# Substitutions in a nanobody against a GGDEF domain protein

The target was a diguanylate cyclase (GGDEF) domain-containing protein from Pseudomonadota.

Target sequence: MAGHDPLTGLPNRTLLRERLEKKLALGNGNKRSALLCLDLDHFRHANDTLGHAVGDLLLKPVTDRLKTCLGESDSIARLGGDEFIVIQEEVQTKERAAALAQRLVNAIGETFVVEGQPVQIGVSIGIAIAPDDGETADAVLKNADTALYKAKTDGRGTYCFFEPAMDAGIPKLTG

Starting nanobody, numbered sequentially rather than by an antibody scheme: DVQLVESGGGLVQPGGSLRLSCAASESISYYGFMAWYRQGPGEQRELVAVINSAGATNYADSVKGRFTISRDNAKNMVYLLMSNLRPEDTAVYYCNRYDRGPWGQGTQVTVSS

This is the structural model for those sequences.
Amino acid sequence: MAGHDPLTGLPNRTLLRERLEKKLALGNGNKRSALLCLDLDHFRHANDTLGHAVGDLLLKPVTDRLKTCLGESDSIARLGGDEFIVIQEEVQTKERAAALAQRLVNAIGETFVVEGQPVQIGVSIGIAIAPDDGETADAVLKNADTALYKAKTDGRGTYCFFEPAMDAGIPKLTG
Amino acid sequence: DVQLVESGGGLVQPGGSLRLSCAASESISYYGFMAWYRQGPGEQRELVAVINSAGATNYADSVKGRFTISRDNAKNMVYLLMSNLRPEDTAVYYCNRYDRGPWGQGTQVTVSS
Repeated sequence: MAGHDPLTGLPNRTLLRERLEKKLALGNGNKRSALLCLDLDHFRHANDTLGHAVGDLLLKPVTDRLKTCLGESDSIARLGGDEFIVIQEEVQTKERAAALAQRLVNAIGETFVVEGQPVQIGVSIGIAIAPDDGETADAVLKNADTALYKAKTDGRGTYCFFEPAMDAGIPKLTG
Repeated sequence: DVQLVESGGGLVQPGGSLRLSCAASESISYYGFMAWYRQGPGEQRELVAVINSAGATNYADSVKGRFTISRDNAKNMVYLLMSNLRPEDTAVYYCNRYDRGPWGQGTQVTVSS
């Protein structure tokens, strides 16, 4: 099915981008959305330890658990690999987005059981607020992706909001 | 999944130059960071250069002043210009979204007299 990820049934990058572009083009009102960029921590280790077939089997339970954290108006997409996007609608304050991000971090940090095997993973999350942190889908996605990098360097298993100073920042290559 | 295809490697003499290319299968305009890594024989993969969406760069000390990373978002390309190459630069070079997602096959750079 075009527009959907075959492993999880979720919208893919193309469908997500189209929906986000339409929302931003309307430019309407004082409504804000939070775009949460999720990247599973230690997913590659689970694949290496238990095999790629187990890794694929892990994606469905992960999807189900992520959905339990979402409100009725919220949406989720999978971009491929271990990457997901959540869009939280009608975010009046950053605290509402932080609360959702924390719920997602906590939920994914709980043990999964796949084919009788316990699997421990985490999730790191970058958050950008539309339209404040970008007026195009590309800009908002880019800024959430930048914040995601900071969450990973801050020790993983956490979330970070995008801040304008991050556009000037660059990782240090000390190892 | 995005696919990253590295090219431009080869055999070069010490002091020579090469330009590596990384073609992405989809838009890179919304990637906050792009990076080049390398892996020498029997070594772990190491980060050698990174570039953010605004064009700011950073480099490993071992290549600073000799390597230049750049990105062309319109062409979905990332480049690594390598100058004054040394035998210790011999490695398979990989492009990546700063250690995220699947790795490509890489491109071999061999610096030998």

None of these binders was made or tested, and all structures and outcomes are predictions.

## Design 1: tyrosine 30 to tryptophan

The binder with Trp30 was a stronger predicted hit than the starting design. In CDR1, Tyr30 had hydrogen-bonded to target Arg13 and rested against Arg13, Asp138, Leu141 and Lys142. Tryptophan gave up that bond but reached target Arg17, and the binder's backbone gained hydrogen bonds to target Arg13 and Arg44. The broader ring probably covered this helical patch better. This design became the incumbent.

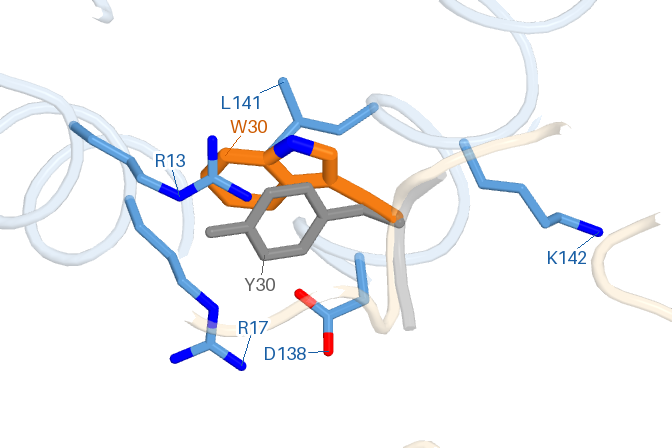
Tyrosine 30 to tryptophan near target Arg13, Arg17 and Leu141, with the old side chain gray, the new one orange and target residues blue. Throughout, dashed lines are the polar contacts of just the one model drawn; the text goes by what most predictions agree on, which may be fewer bonds.

## Design 2: glycine 32 to lysine, serine 53 to glutamate, arginine 97 to asparagine

With these substitutions, the binder was predicted to bind far more loosely. Previously, Gly32's backbone had hydrogen-bonded to target Asp145, Ser53 had touched target Lys142, and Arg97 had formed salt bridges with target Glu83 and Asp145. The variant could not be placed reliably, so crowding at position 32 and lost charge pairing were only possible causes.

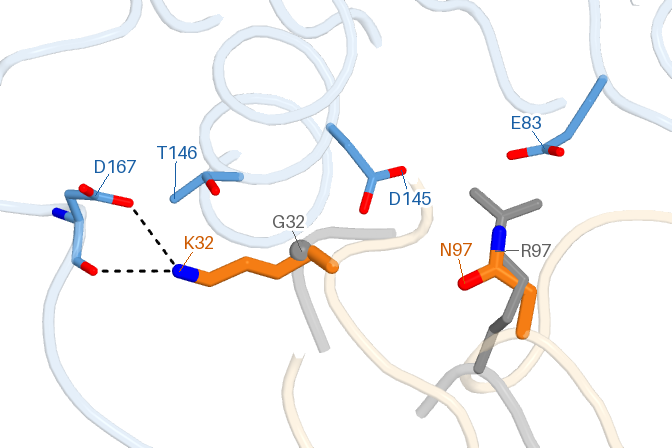
Glycine 32 to lysine and arginine 97 to asparagine, with target Glu83 and Asp145.

## Design 3: serine 29 to alanine, valine 50 to alanine, alanine 56 to isoleucine

The bottom line on this trio was greatly improved predicted binding. In CDR2, Ile56 reached target Ala168, while the smaller Ala50 kept target Ile170 but released Pro171 and Leu173. Binder Tyr98 gained contact with Ile170 and a hydrogen bond to Pro171's backbone. In CDR1, Ala29 lost serine's hydrogen bond to target Asp138. A better fit around the target's C-terminal loop may have outweighed the losses, though no substitution was isolated. All three were carried forward.

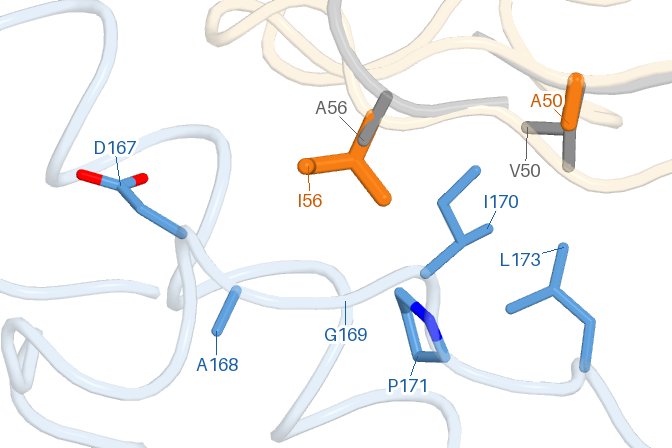
Valine 50 to alanine and alanine 56 to isoleucine, with target Ala168, Ile170 and Pro171.

## Design 4: glycine 32 to phenylalanine, arginine 97 to histidine, tyrosine 98 to phenylalanine

Placed in the incumbent, these substitutions seemed highly unfavorable to modelled binding. No dependable arrangement emerged. In CDR3, the mostly neutral histidine was unlikely to replace Arg97's salt bridges, and Phe98 lacked the hydroxyl that probably bonded to target Pro171. A ring at position 32 may also have crowded target Asp145.

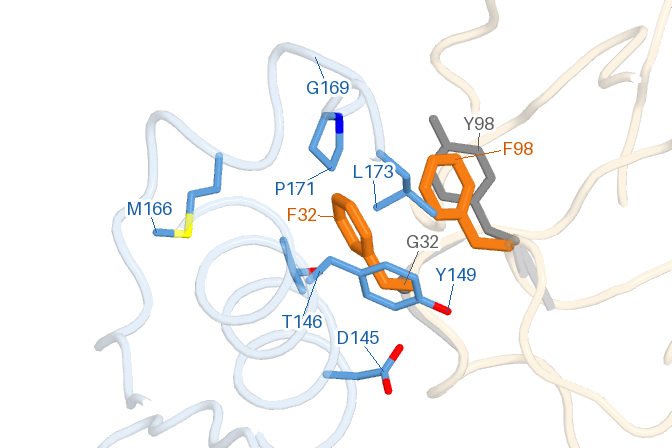
Glycine 32 to phenylalanine and tyrosine 98 to phenylalanine, laid onto the incumbent's pose beside target Asp145, Tyr149 and Pro171.

## Design 5: isoleucine 51 to histidine

Within the binder, this CDR2 substitution sharply decreased predicted affinity. Ile51 had only grazed target Ile170, and His51 made no consistent contact, so the interface did not explain the loss. Isoleucine may have supported the nanobody's own fold.

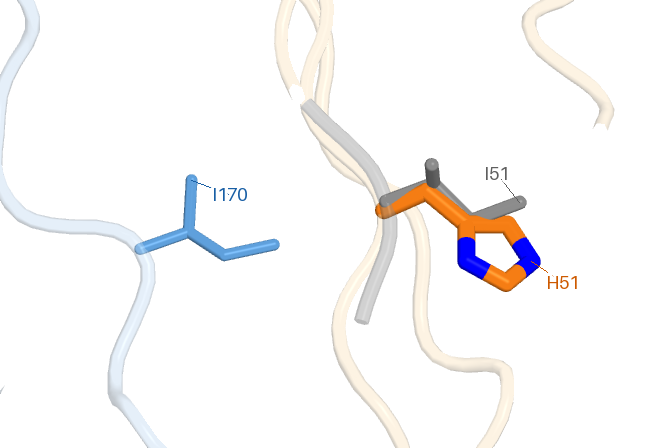
Isoleucine 51 to histidine, with target Ile170.

## Design 6: phenylalanine 33 to isoleucine, tyrosine 98 to glutamine

The binder with Ile33 and Gln98 was a much weaker predicted hit than the incumbent. In CDR1, Phe33 had covered target Thr146, Tyr149, Ile170 and Pro171; isoleucine retained only Tyr149 and Pro171. Gln98 kept target Tyr149 and bonded to Lys172's backbone, but lost Ile170, Pro171 and Leu173. Together, the two rings apparently filled the space between the target's helix and loop better.

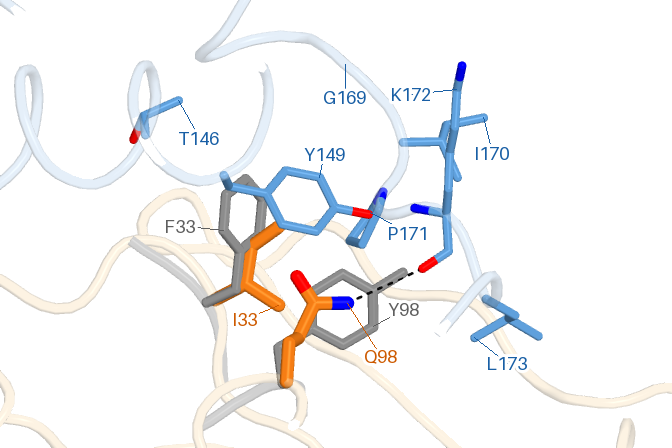
Phenylalanine 33 to isoleucine and tyrosine 98 to glutamine, with target Tyr149, Ile170 and Pro171.

## Design 7: alanine 50 to valine, glycine 101 to glutamate

This pair left the binder holding the target far more loosely in the prediction. Val50 regained target Pro171, and Glu101 in CDR3 replaced a backbone hydrogen bond to target Arg44 with a salt bridge. However, binder Tyr98 lost target Ile170 and its bond to Pro171, and binder Arg45 came near the similarly charged Arg44. Valine may have obstructed Tyr98, although glutamate could have shared the blame.

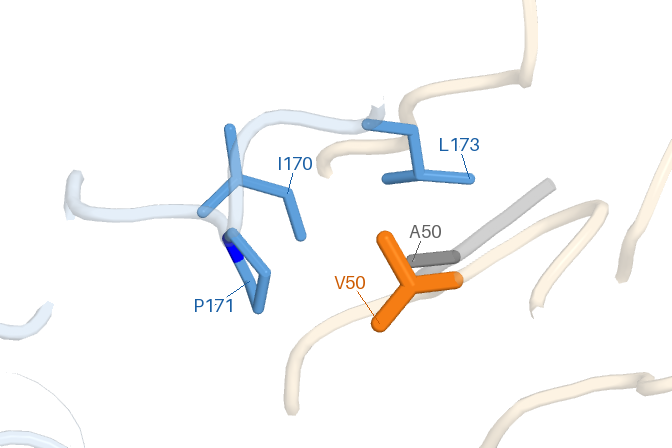
Alanine 50 to valine, with target Ile170, Pro171 and Leu173.

## Design 8: alanine 29 to lysine, alanine 50 to tryptophan

The verdict on these substitutions was much poorer predicted binding. Ala29 had lain at the edge of target Asp138 and Lys142, and Ala50 against target Ile170. The variant's placement was uncertain. Tryptophan may have been too bulky beside the loop, or lysine repelled by Lys142.

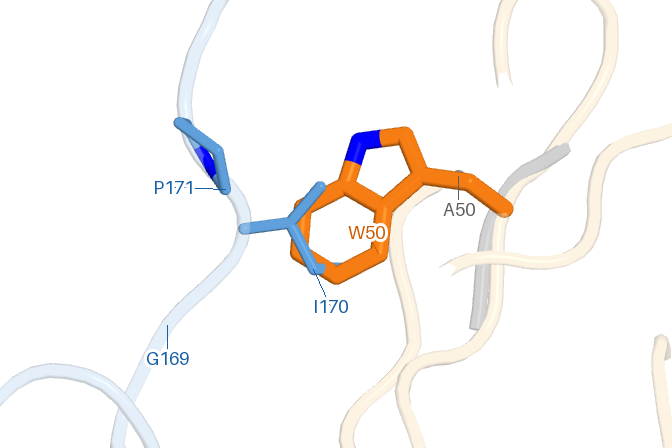
Alanine 50 to tryptophan, laid onto the incumbent's pose beside target Gly169, Ile170 and Pro171.

## Design 9: phenylalanine 33 to tyrosine

Placed in the incumbent, Tyr33 seemed essentially inconsequential for predicted binding. Both rings met target Thr146, Tyr149, Ile170 and Pro171, suggesting that the hydroxyl was tolerated but added little. The incumbent kept phenylalanine.

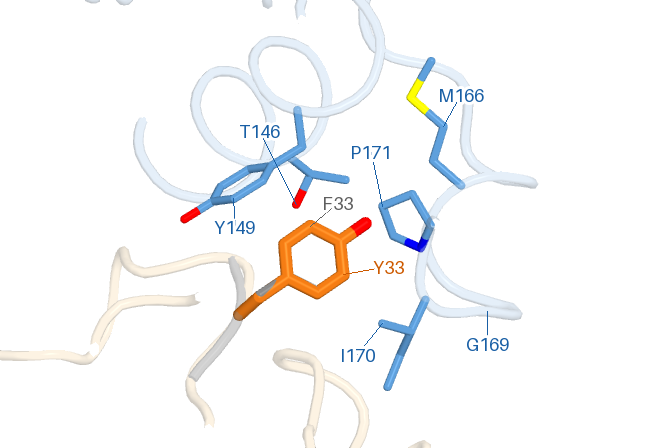
Phenylalanine 33 to tyrosine, with target Thr146, Tyr149, Ile170 and Pro171.

## Design 10: tryptophan 30 to phenylalanine, glycine 32 to alanine, isoleucine 56 to alanine

Together, these substitutions greatly decreased the binder's computed affinity. Phe30 exchanged target Arg17 for Leu79, and Ala56 lost target Ala168. Ala32 kept the backbone hydrogen bond and added contact with target Asp145 and Thr146. Shrinking positions 30 and 56 plausibly cost useful nonpolar surface, but the individual effects could not be separated.

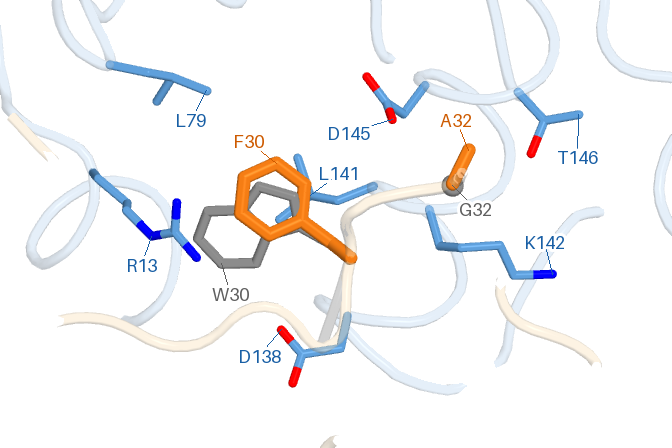
Tryptophan 30 to phenylalanine and glycine 32 to alanine, with target Leu79, Leu141 and Asp145.

## Design 11: glycine 32 to alanine, phenylalanine 33 to tyrosine

The binder with Ala32 and Tyr33 was a stronger predicted hit than the incumbent. Ala32 preserved the backbone bond to target Asp145 and nestled against Asp145, Thr146 and Tyr149, while Tyr33 relinquished Thr146. Binder Trp30 gained target Leu79 and Asp145 and lost Arg17.

Because Tyr33 alone had been neutral, alanine's methyl group probably supplied the gain by filling a small gap, perhaps with tyrosine's help. It had not been enough alongside the smaller residues of design 10. Both substitutions were carried forward.

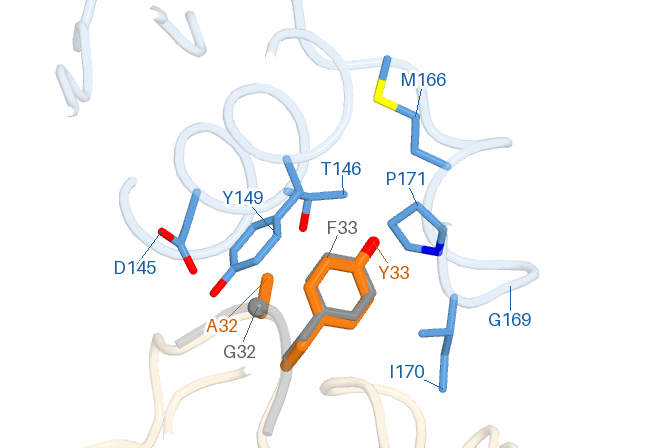
Glycine 32 to alanine and phenylalanine 33 to tyrosine, with target Asp145, Thr146 and Tyr149.

## Design 12: glutamate 26 to glycine, tyrosine 98 to leucine, aspartate 99 to tryptophan

With these substitutions, the binder was expected to bind much more loosely. Gly26 in CDR1 lost a marginal contact with target Arg13. Leu98 kept only target Tyr149, abandoning Ile170, Leu173 and the bond to Pro171. Trp99, replacing a scarcely engaged aspartate, reached target Tyr149 and Leu173 through Gly175. That added surface apparently could not offset the losses, which included binder Tyr33's contact with Ile170.

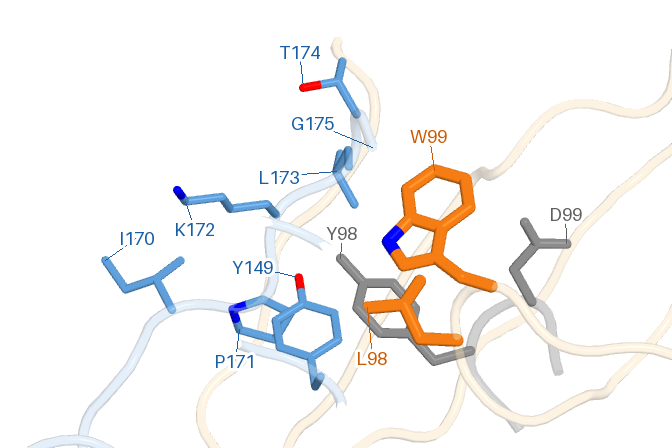
Tyrosine 98 to leucine and aspartate 99 to tryptophan, with target Tyr149 and Ile170 through Gly175.

## Design 13: alanine 32 to asparagine, tyrosine 33 to methionine, glycine 101 to tryptophan

The upshot of this combination was far poorer predicted binding. Ala32 and Tyr33 had fitted around target Tyr149, while Gly101 had merely brushed target Arg44. No trustworthy complex was obtained, leaving an oversized Asn32, the missing ring at 33 and a bulky Trp101 all as candidate causes.

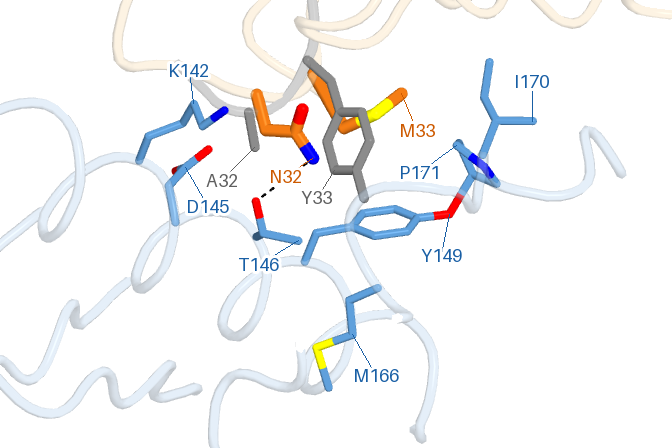
Alanine 32 to asparagine and tyrosine 33 to methionine, with target Asp145, Tyr149 and Ile170.

## Design 14: tryptophan 30 to glutamine, tyrosine 33 to phenylalanine, arginine 100 to tryptophan

In the incumbent, these substitutions seemed strongly unfavorable to computed binding. Trp30 had spanned target Leu79, Leu141 and their neighbors, and Arg100 in CDR3 had formed salt bridges with target Asp39, Glu83 and Asp145. The new contacts could not be assigned with confidence. Since Phe33 had served earlier incumbents, losing Trp30, Arg100 or both was the likelier cause.

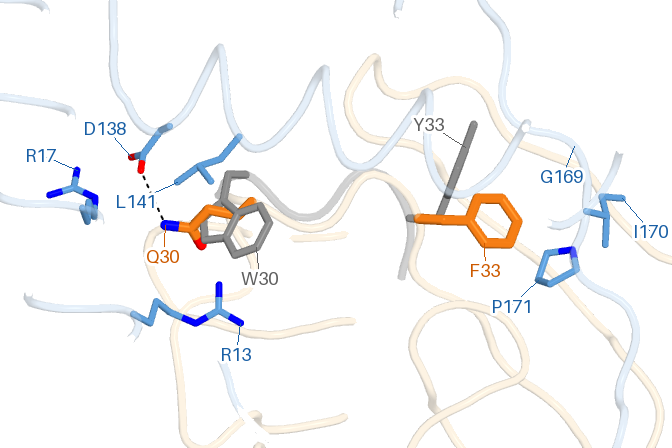
Tryptophan 30 to glutamine and tyrosine 33 to phenylalanine, with target Arg13, Leu141 and Ile170.

## Design 15: asparagine 58 to aspartate

Within the binder, this CDR2 substitution did not appreciably alter predicted affinity. Both side chains only skimmed target Ile170, although binder Tyr98 gained contact with target Pro171. The position was probably too peripheral for the charge to matter, and the incumbent kept asparagine.

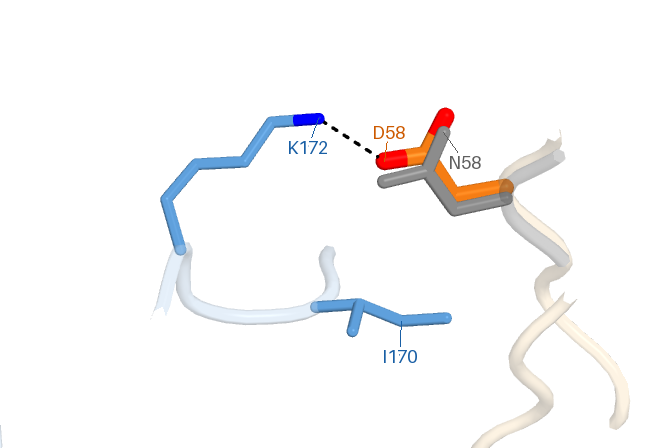
Asparagine 58 to aspartate, with target Ile170 and Lys172.

## The final design

Design 11 was the best overall, with a confidently modelled interface and far better predicted binding than the start. It carried Ala29, Trp30, Ala32, Tyr33, Ala50 and Ile56.

Final sequence: DVQLVESGGGLVQPGGSLRLSCAASESIAWYAYMAWYRQGPGEQRELVAAINSAGITNYADSVKGRFTISRDNAKNMVYLLMSNLRPEDTAVYYCNRYDRGPWGQGTQVTVSS

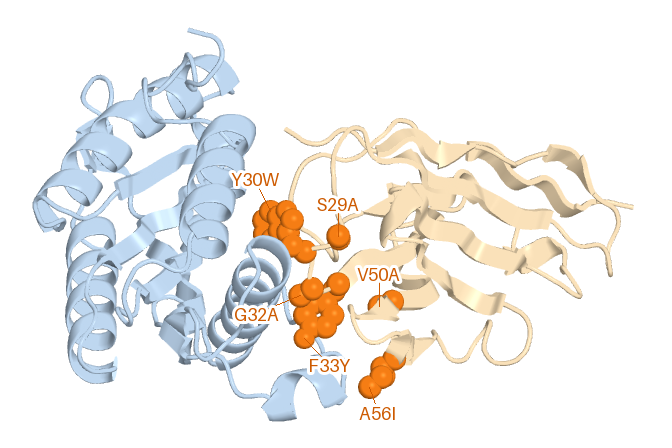
The final complex, with the target pale blue, the binder pale orange and side chains that differ from the start as orange spheres.

## What this target wants from a binder

In CDR1, the predictions favored a large aromatic at position 30, against target Leu141 and Lys142, and a small residue at 32, preferably alanine, beside target Asp145. Aromatic rings at binder positions 33 and 98 engaged target Tyr149 and the C-terminal loop. Phenylalanine or tyrosine served at 33, while tyrosine at 98 also supplied a hydrogen bond. In CDR3, arginines at 97 and 100 complemented the target's acidic cluster of Asp39, Glu83 and Asp145. In CDR2, a small Ala50 and a nonpolar Ile56 were favored as a set with CDR1's Ala29.

The clearest substitution to avoid was isoleucine 51 to histidine, which lowered predicted binding on its own despite scant target contact. The predictions also disfavored designs with residues larger than alanine at 32 or 50, without a ring at 33 or 98, or lacking one of the two arginines, though that evidence came from combined substitutions. New contacts at the margins did not rescue designs that disturbed this core.